Q: The target is a plasmid stabilization system protein from a mine drainage metagenome, possibly a single domain of it: MATLRFTAPAREDLRALYAFIAADGPDRARTFAEKIYARCMLLTTHPLAGRARPEFSFVDQGLRSLPVRPIIVFYRYDELLDVVDIVRVVDGRRDLHTLFAD

The starting binder is a nanobody, numbered sequentially rather than by an antibody scheme: QVQLVESGGGLVQAGGSLRLSCAASGSTSGIFMTGWYRQAPGKQRELVAVIFSEGYTEYADSVEGRSTISSDNAKNTVYLQLSSLKPEDTAVYYCNAKAEPGGDLFDVIDYWGQGTQVTVSS

In silico complex, binder last:
Amino acid sequence: MATLRFTAPAREDLRALYAFIAADGPDRARTFAEKIYARCMLLTTHPLAGRARPEFSFVDQGLRSLPVRPIIVFYRYDELLDVVDIVRVVDGRRDLHTLFAD
Amino acid sequence: QVQLVESGGGLVQAGGSLRLSCAASGSTSGIFMTGWYRQAPGKQRELVAVIFSEGYTEYADSVEGRSTISSDNAKNTVYLQLSSLKPEDTAVYYCNAKAEPGGDLFDVIDYWGQGTQVTVSS
């Protein structure tokens, strides 16, 4: 079973999403955050379950995505360390190409 | 501190059912998620199912449709009902609880039970 980690950008993404949703309803924000966490936990057993994203390889080789509608979770799997790194957690309706430019 | 005790394992024929129990004691108010894992001989431990304190659940594909995770908060107990059991389900089943002492879902404390053996005969 792989180790699950959240990068600093991914933690910031989740906090921002939580705050945005919580403005409408704190219970809804918590339920959504739990859903994202649970889906990420399933990657610890099936780290290659997400879609490969080679179009972003110039930014992050081995990047994969897992949809949690309307959100997309971006992650990578380090086979040597057996680690799933959650890299970003973003609204899939955004222009994804601008996401990986600073 | 949290202590977890699993029970309900045993020998069952293929096609049968079992209900596993995970009883939690100690400082249980900080637990936000409880899960069942299993480890077959010579294999890595794998996630089976999780339940959050608000009742949201998720299942691994290998047991979806054949398992139900549930909680009885009055008893501080989480159950895993397994049905249509196959020899491939033979494993030690472990209960895990996750607590968030600082409210940060990313840095959690894991508590593990000792495990309960499930053996499915053909």
């Amino acid at each position: 079973m792989a180790t699950l980690r959240f990068t600093a950008p991914a933690r910031e993404d989740l906090r921002a999403l939580y705050a945005f949703i919580a403005a409408d309803g704190p219970d809804r924000a918590r339920t959504f955050a739990e859903k994202i966490y649970a889906r990420c936990m399933l990657l610890t057993t099936h780290p290659l379950a997400g879609r490969a994203r080679p179009e972003f390889s110039f930014v992050d080789q081995g990047l994969r995505s897992l949809p949690v509608r309307p959100i997309i979770v971006f992650y990578r799997y380090d086979e040597l360390l057996d680690v799933v790194d959650i890299v970003r957690v973003v609204d899939g309706r955004r222009d994804l190409h601008t996401l990986f430019a600073d | 501190q949290v202590q977890l005790v699993e029970s309900g394992g045993g020998l069952v024929q293929a096609g049968g059912s079992l209900r596993l129990s995970c009883a939690a004691s100690g400082s249980t108010s900080g637990i936000f998620m409880t899960g069942w894992y299993r480890q077959a001989p010579g294999k890595q431990r794998e996630l089976v199912a999780v339940i959050f304190s608000e009742g949201y659940t998720e299942y691994a594909d290998s047991v979806e449709g054949r398992s139900t995770i549930s909680s009885d908060n009055a008893k501080n107990t989480v159950y895993l009902q397994l049905s249509s059991l196959k020899p491939e389900d033979t494993a030690v089943y472990y209960c895990n609880a996750k607590a968030e002492p600082g409210g940060d879902l990313f840095d959690v404390i894991d508590y593990w039970g000792q495990g309960t053996q499930v053996t499915v005969s053909s």

Where does it sit?

A: Mostly on target helices, one bearing Arg11, Leu14 and Arg15, another running from Arg30 to Thr45. Met1 and the strand residue Phe6 also take part. All structures and binding effects here are computed, so they may be mistaken.

Q: Each step modifies the baseline, the best design so far. What happens with the binder's phenylalanine 32 to leucine, in CDR1?

A: Phe32 only grazes target Arg30 and Tyr37, yet predicted affinity falls sharply. The model cannot place the variant reliably. Such light contacts don't explain this; the ring may support the loop's shape.

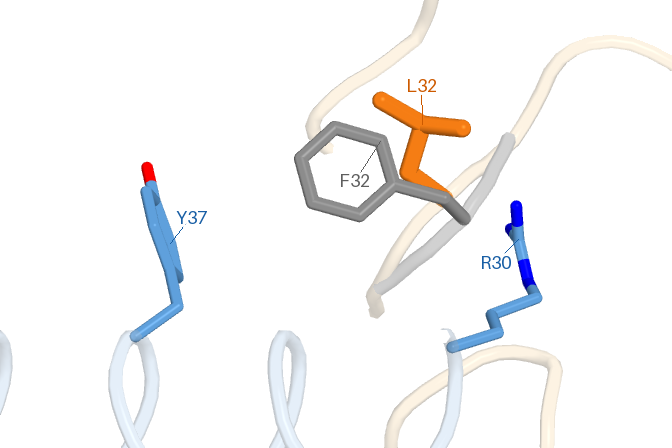
Phenylalanine 32 to leucine, overlaid on the baseline pose near target Arg30 and Tyr37, with the old side chain gray, the new one orange and target residues blue. In every panel, a dashed line is a polar contact in that particular model; only those that persist from model to model count as bonds in the text.

Q: And glutamate 58 to alanine, in CDR2?

A: Glu58 rests against target Ala38 and Leu42. The ranking hardly moves. Alanine just brushes Ala38, while binder Glu46 picks up target Thr45, so the long acidic side chain seems dispensable.

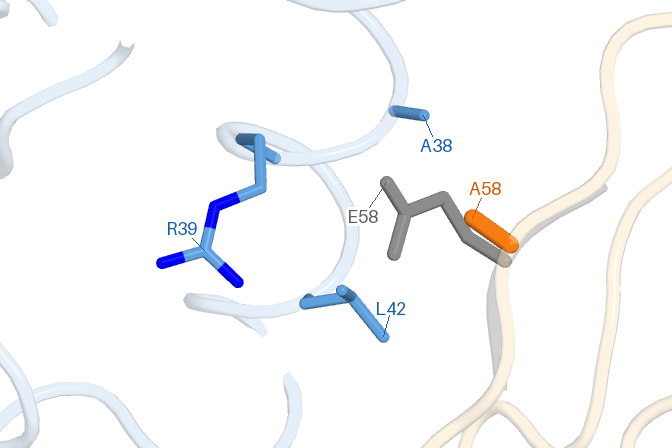
Glutamate 58 to alanine, with target Ala38, Arg39 and Leu42.

Q: What about its neighbor, tyrosine 59 to arginine?

A: Tyr59 skims target Leu42. Predicted affinity holds steady. Arginine skims it too, and binder Glu46 again meets target Thr45. The position is probably too peripheral to matter much.

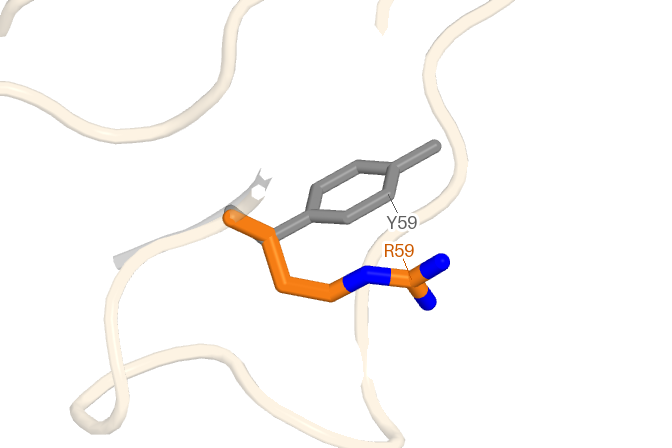
Tyrosine 59 to arginine, with no target residue near enough to draw.

Q: Methionine 33 to leucine?

A: This CDR1 residue lies against target Tyr37 and Met41, and the predicted effect is neutral. Leucine keeps both contacts, suggesting that either medium-sized hydrophobic side chain serves.

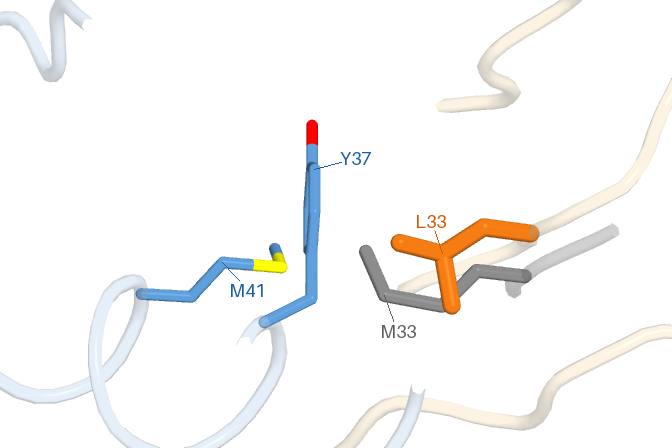
Methionine 33 to leucine, with target Tyr37 and Met41.

Q: How does phenylalanine 32 to tryptophan fare?

A: Replacing the ring that grazes target Arg30 and Tyr37 leaves the ranking about level. Tryptophan leans more fully on that tyrosine, and binder Glu46 reaches target Thr45. Taken with the leucine result, this suggests that position 32 needs an aromatic ring.

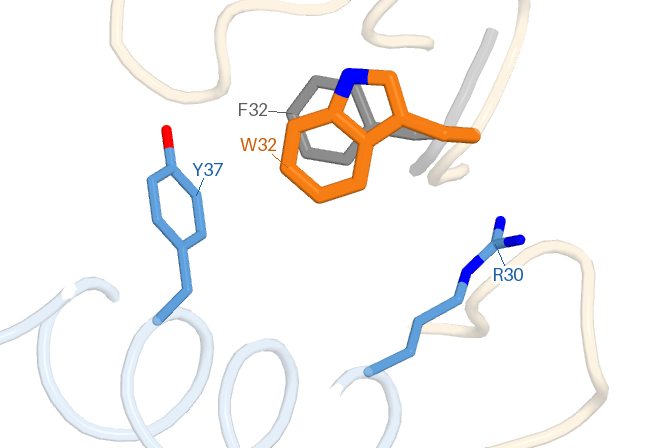
Phenylalanine 32 to tryptophan, with target Arg30 and Tyr37.

Q: Suppose phenylalanine 32 to leucine comes with phenylalanine 106 to tryptophan?

A: Phe32 has its light contacts, while Phe106, in CDR3, nestles among target Phe6, Arg11, Leu14 and Arg15. The pair ranks far lower, and no dependable binding arrangement emerges. Leu32 does that alone, so this says little about Trp106.

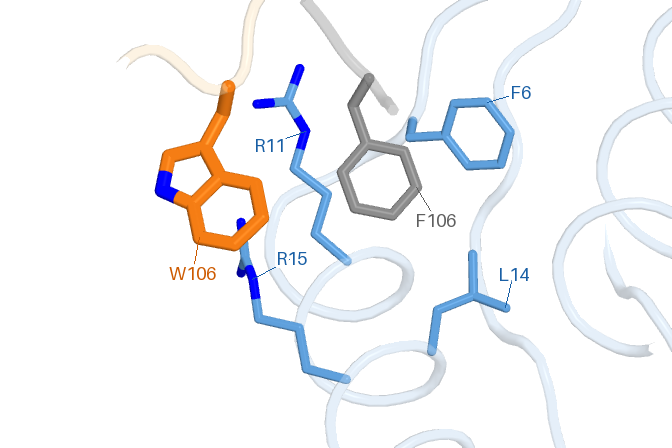
Phenylalanine 106 to tryptophan, overlaid on the baseline pose, with target Phe6, Arg11, Leu14 and Arg15.

Q: Valine 108 to tryptophan, also in CDR3?

A: Val108 makes glancing contact with target Tyr37. Predicted affinity is essentially unchanged. Tryptophan reaches target Phe6 and Met41, and binder Trp112 meets target Met1, but the added contact brings no evident benefit.

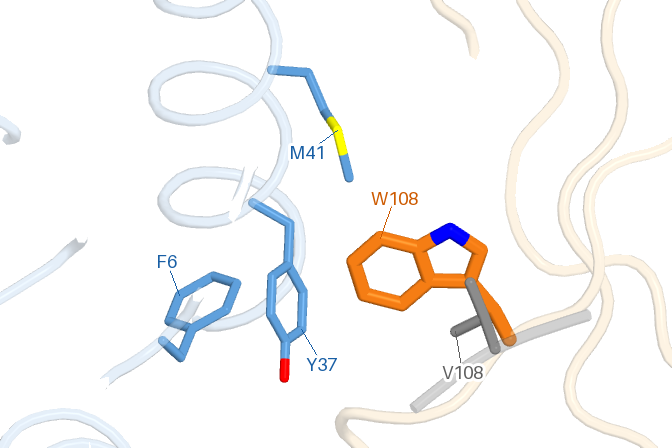
Valine 108 to tryptophan, with target Phe6, Tyr37 and Met41.

Q: What does leucine 105 to methionine do?

A: Leu105, in the same loop, brushes target Ala33 and Tyr37. Predicted affinity increases, making this the new baseline. Methionine settles against that tyrosine, and binder Glu46 contacts target Thr45. A flexible, unbranched side chain probably fits the ring better.

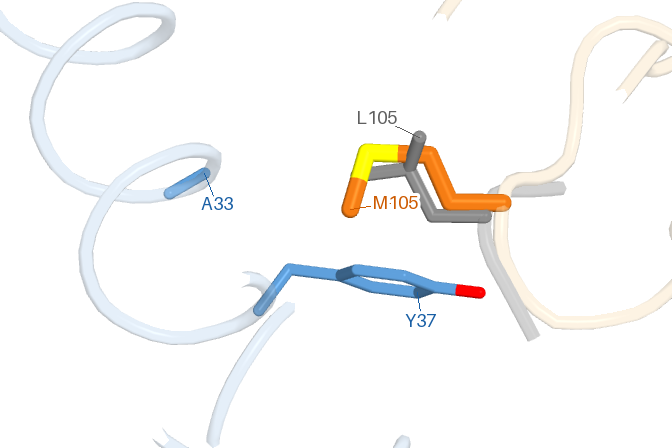
Leucine 105 to methionine, with target Ala33 and Tyr37.

Q: And methionine 33 to leucine together with glutamate 54 to serine?

A: Met33 covers target Tyr37 and Met41. Glu54, in CDR2, forms a salt bridge with target Arg30 but also lies near target Glu34. The pair is predicted to stabilize the complex, and both substitutions carry forward. Leu33 keeps the same contacts, while Ser54 hydrogen-bonds to Glu34. Relief of charge repulsion is a plausible reason, since Leu33 alone is neutral on the starting design, but the serine is not tested separately.

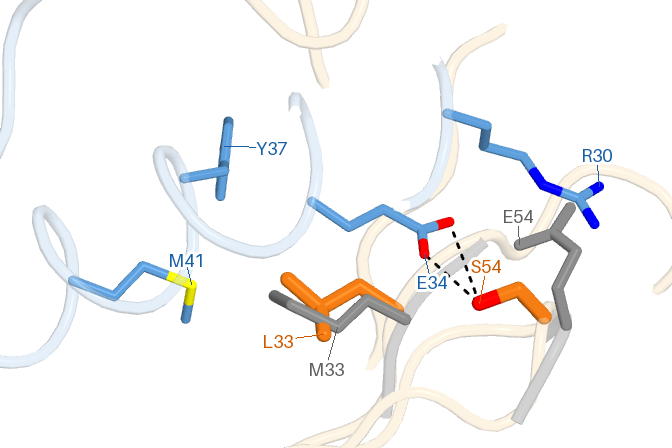
Methionine 33 to leucine and glutamate 54 to serine, with target Arg30, Glu34, Tyr37 and Met41.

Q: From there, serine 54 to aspartate?

A: Ser54 has that hydrogen bond to target Glu34. Predicted affinity decreases steeply, and the variant's placement becomes uncertain. Aspartate likely restores the repulsion and may be too short to compensate through target Arg30, as glutamate could.

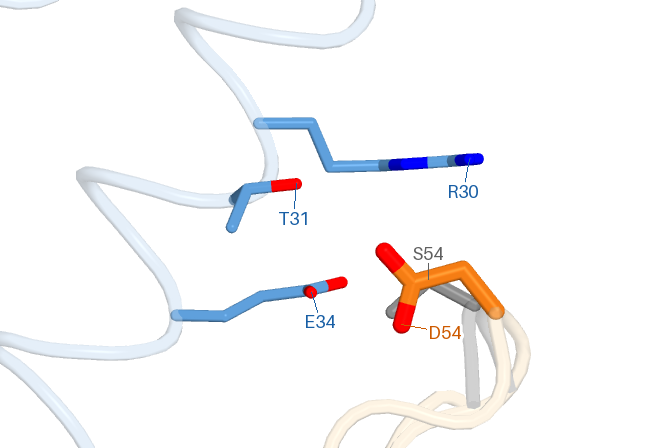
Serine 54 to aspartate, overlaid on the baseline pose, with target Arg30, Thr31 and Glu34.

Q: What about tyrosine 56 to methionine plus glutamate 58 to tyrosine?

A: In CDR2, Tyr56 lies across target Glu34 and Lys35, and Glu58 against target Ala38. The predicted effect is strongly negative. Met56 retains only Glu34, and Tyr58 skims target Leu42 and Thr45. Some contacts appear elsewhere, but binder Leu33, Gln44 and Glu46 lose target Met41, Met1 and Thr45, respectively. The binder seems to shift, and neither substitution can be singled out.

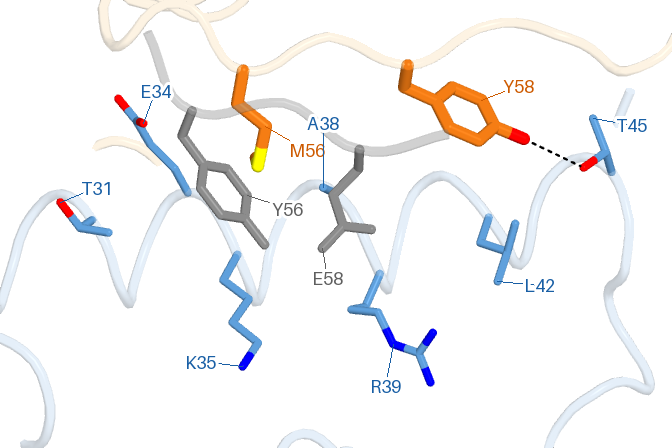
Tyrosine 56 to methionine and glutamate 58 to tyrosine, with target Glu34, Lys35, Ala38, Leu42 and Thr45.

Q: Aspartate 104 to threonine with phenylalanine 106 to aspartate?

A: Asp104 pairs with the charge of target Arg15, and Phe106 sits against target Phe6, Arg11 and Leu14. This variant ranks lower. Thr104 finds no lasting partner, while Asp106 forms a salt bridge with Arg11. That apparently cannot repay the combined loss of the old bridge and the hydrophobic contacts.

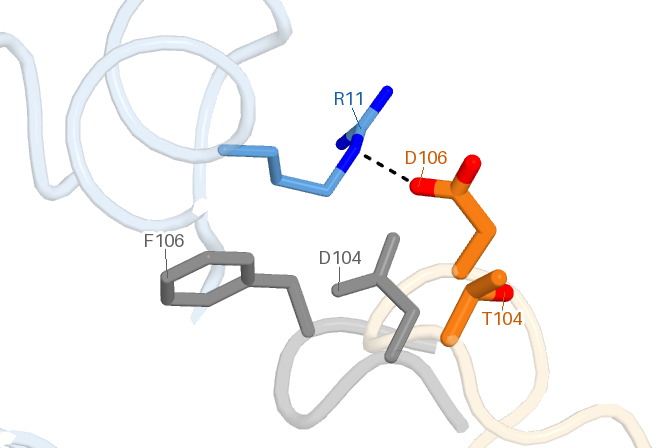
Aspartate 104 to threonine and phenylalanine 106 to aspartate, with the baseline binder overlaid on the new pose near target Arg11.

Q: Glycine 30 to asparagine with phenylalanine 106 to tryptophan?

A: Gly30, in CDR1, has no persistent target contact, while Phe106 occupies its patch of target Phe6, Arg11 and Leu14. Predicted affinity falls. Asn30 stays clear of the target, and Trp106 extends to target Ala33 and Tyr37. Binder Phe32 and Lys98 also meet that tyrosine, and binder Glu58 bridges to target Arg39. These gains don't explain the decline.

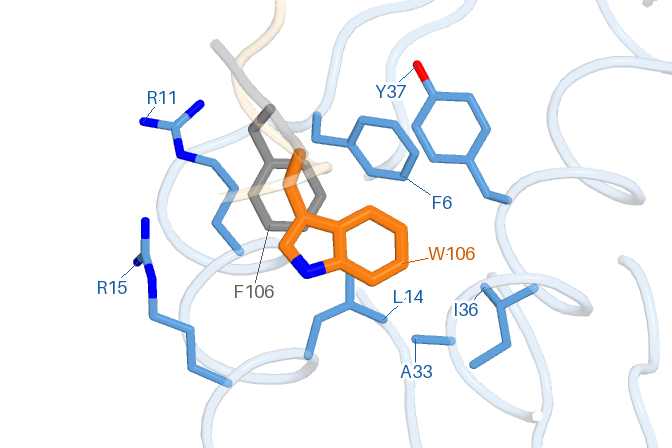
Phenylalanine 106 to tryptophan in the double variant, with target Phe6, Arg11, Leu14, Ala33 and Tyr37.

Q: And phenylalanine 106 to tryptophan by itself?

A: Exchanging just the ring on that patch is predicted to destabilize the complex. Tryptophan again adds target Ala33 and Tyr37, plus a backbone hydrogen bond with target Arg11. Binder Lys98 gains target Tyr37, while binder Glu46 loses target Thr45. The larger ring may fit less comfortably despite touching more.

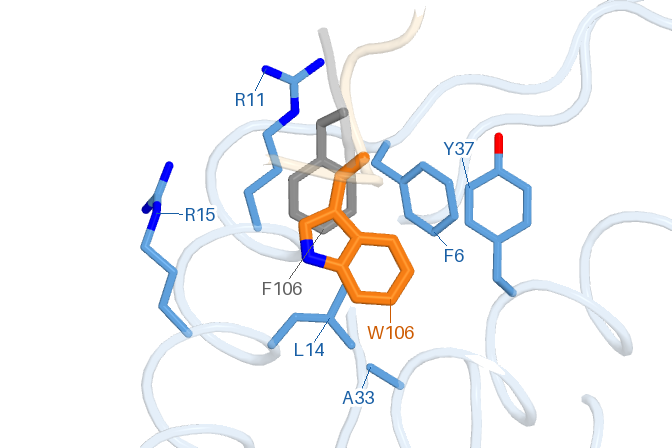
Phenylalanine 106 to tryptophan alone, with target Phe6, Arg11, Leu14, Arg15, Ala33 and Tyr37.

Q: How about valine 108 to threonine?

A: Val108 still only glances off target Tyr37. The predicted effect is positive, and Thr108 joins the baseline. Its contact is just as faint, so the interface offers no explanation. A similarly shaped but polar residue may suit the loop or its exposure to water.

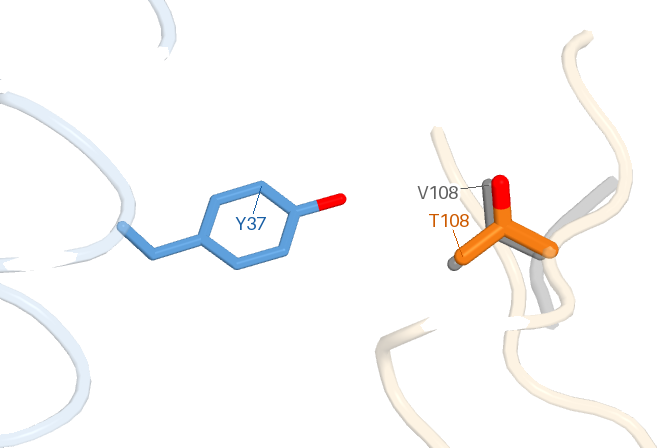
Valine 108 to threonine, with target Tyr37.

Q: Serine 54 to glycine?

A: Ser54 hydrogen-bonds to target Glu34. Predicted affinity stays about the same. Glycine loses that bond and merely brushes target Arg30, so avoiding a negative charge here probably matters more than the bond does.

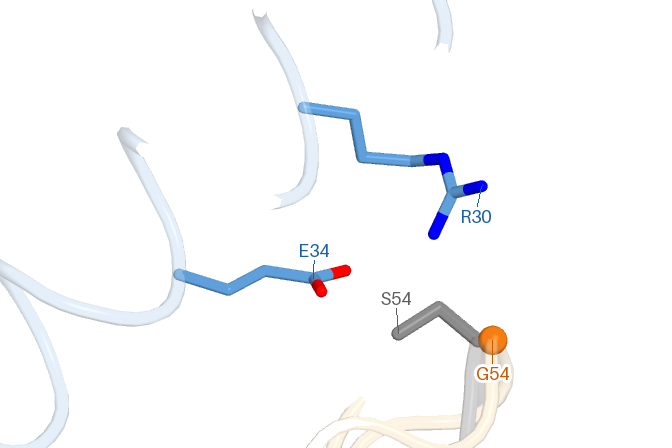
Serine 54 to glycine, with target Arg30 and Glu34.

Q: Tyrosine 56 to aspartate?

A: Tyr56 now spans target Thr31, Glu34 and Lys35. Predicted affinity decreases. Aspartate touches and hydrogen-bonds to Thr31 but brings its charge near Glu34, and binder Val50 loses target Met41. Repulsion and the missing aromatic surface may both contribute.

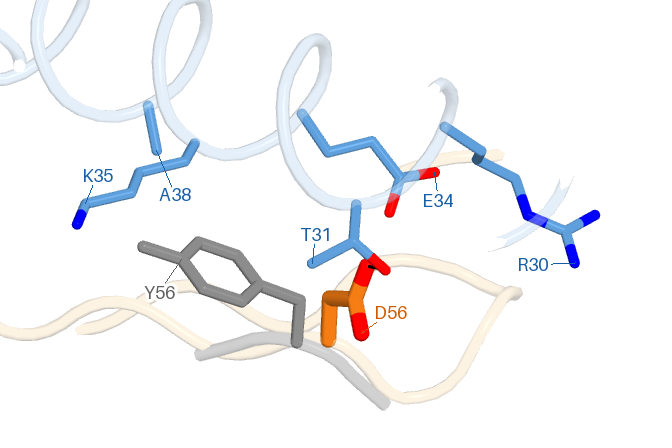
Tyrosine 56 to aspartate, with target Thr31, Glu34 and Lys35.

Q: Serine 53 to tryptophan?

A: Ser53, in CDR2, makes no consistent target contact, and the variant ranks about equal to the baseline. Tryptophan makes none either, presumably because it points away from the interface.

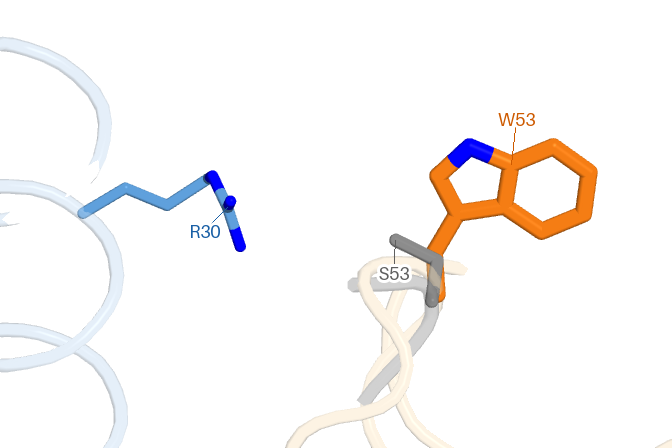
Serine 53 to tryptophan, with target Arg30.

Q: Which design comes out best overall?

A: The one carrying Leu33, Ser54, Met105 and Thr108: QVQLVESGGGLVQAGGSLRLSCAASGSTSGIFLTGWYRQAPGKQRELVAVIFSSGYTEYADSVEGRSTISSDNAKNTVYLQLSSLKPEDTAVYYCNAKAEPGGDMFDTIDYWGQGTQVTVSS

It ranks far higher than the starting design, though its predicted interface is only moderately confident.

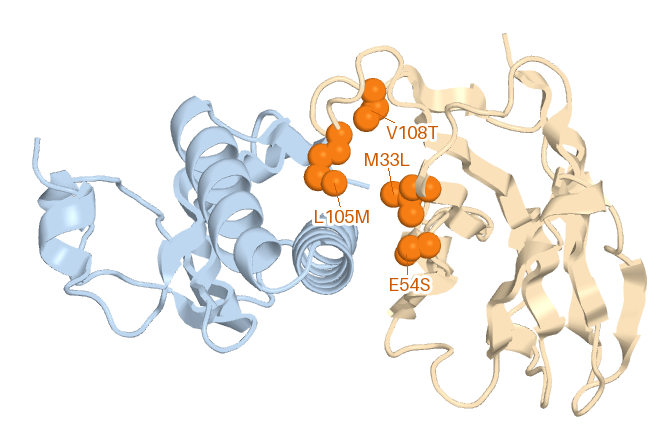
The whole final complex, with the target pale blue, the binder pale orange and side chains that differ from the start as orange spheres.

Q: What does this target want from a binder?

A: The predictions favor hydrophobic cover for target Tyr37 and Met41, with methionine at binder position 105 and leucine or methionine at 33. They favor phenylalanine at 106 against target Phe6, Arg11 and Leu14, flanked by Asp104 and Asp107 pairing with target Arg15 and Arg11. Binder Phe52 and Leu47 also line the interface, though neither is varied.

Near target Glu34, they favor a small, uncharged residue at binder position 54 and tyrosine at 56. At the edge, they favor an aromatic ring at 32 and threonine at 108. They disfavor aspartate at 54 or 56, leucine at 32 and tryptophan at 106, and extra contacts alone do not reliably raise predicted affinity.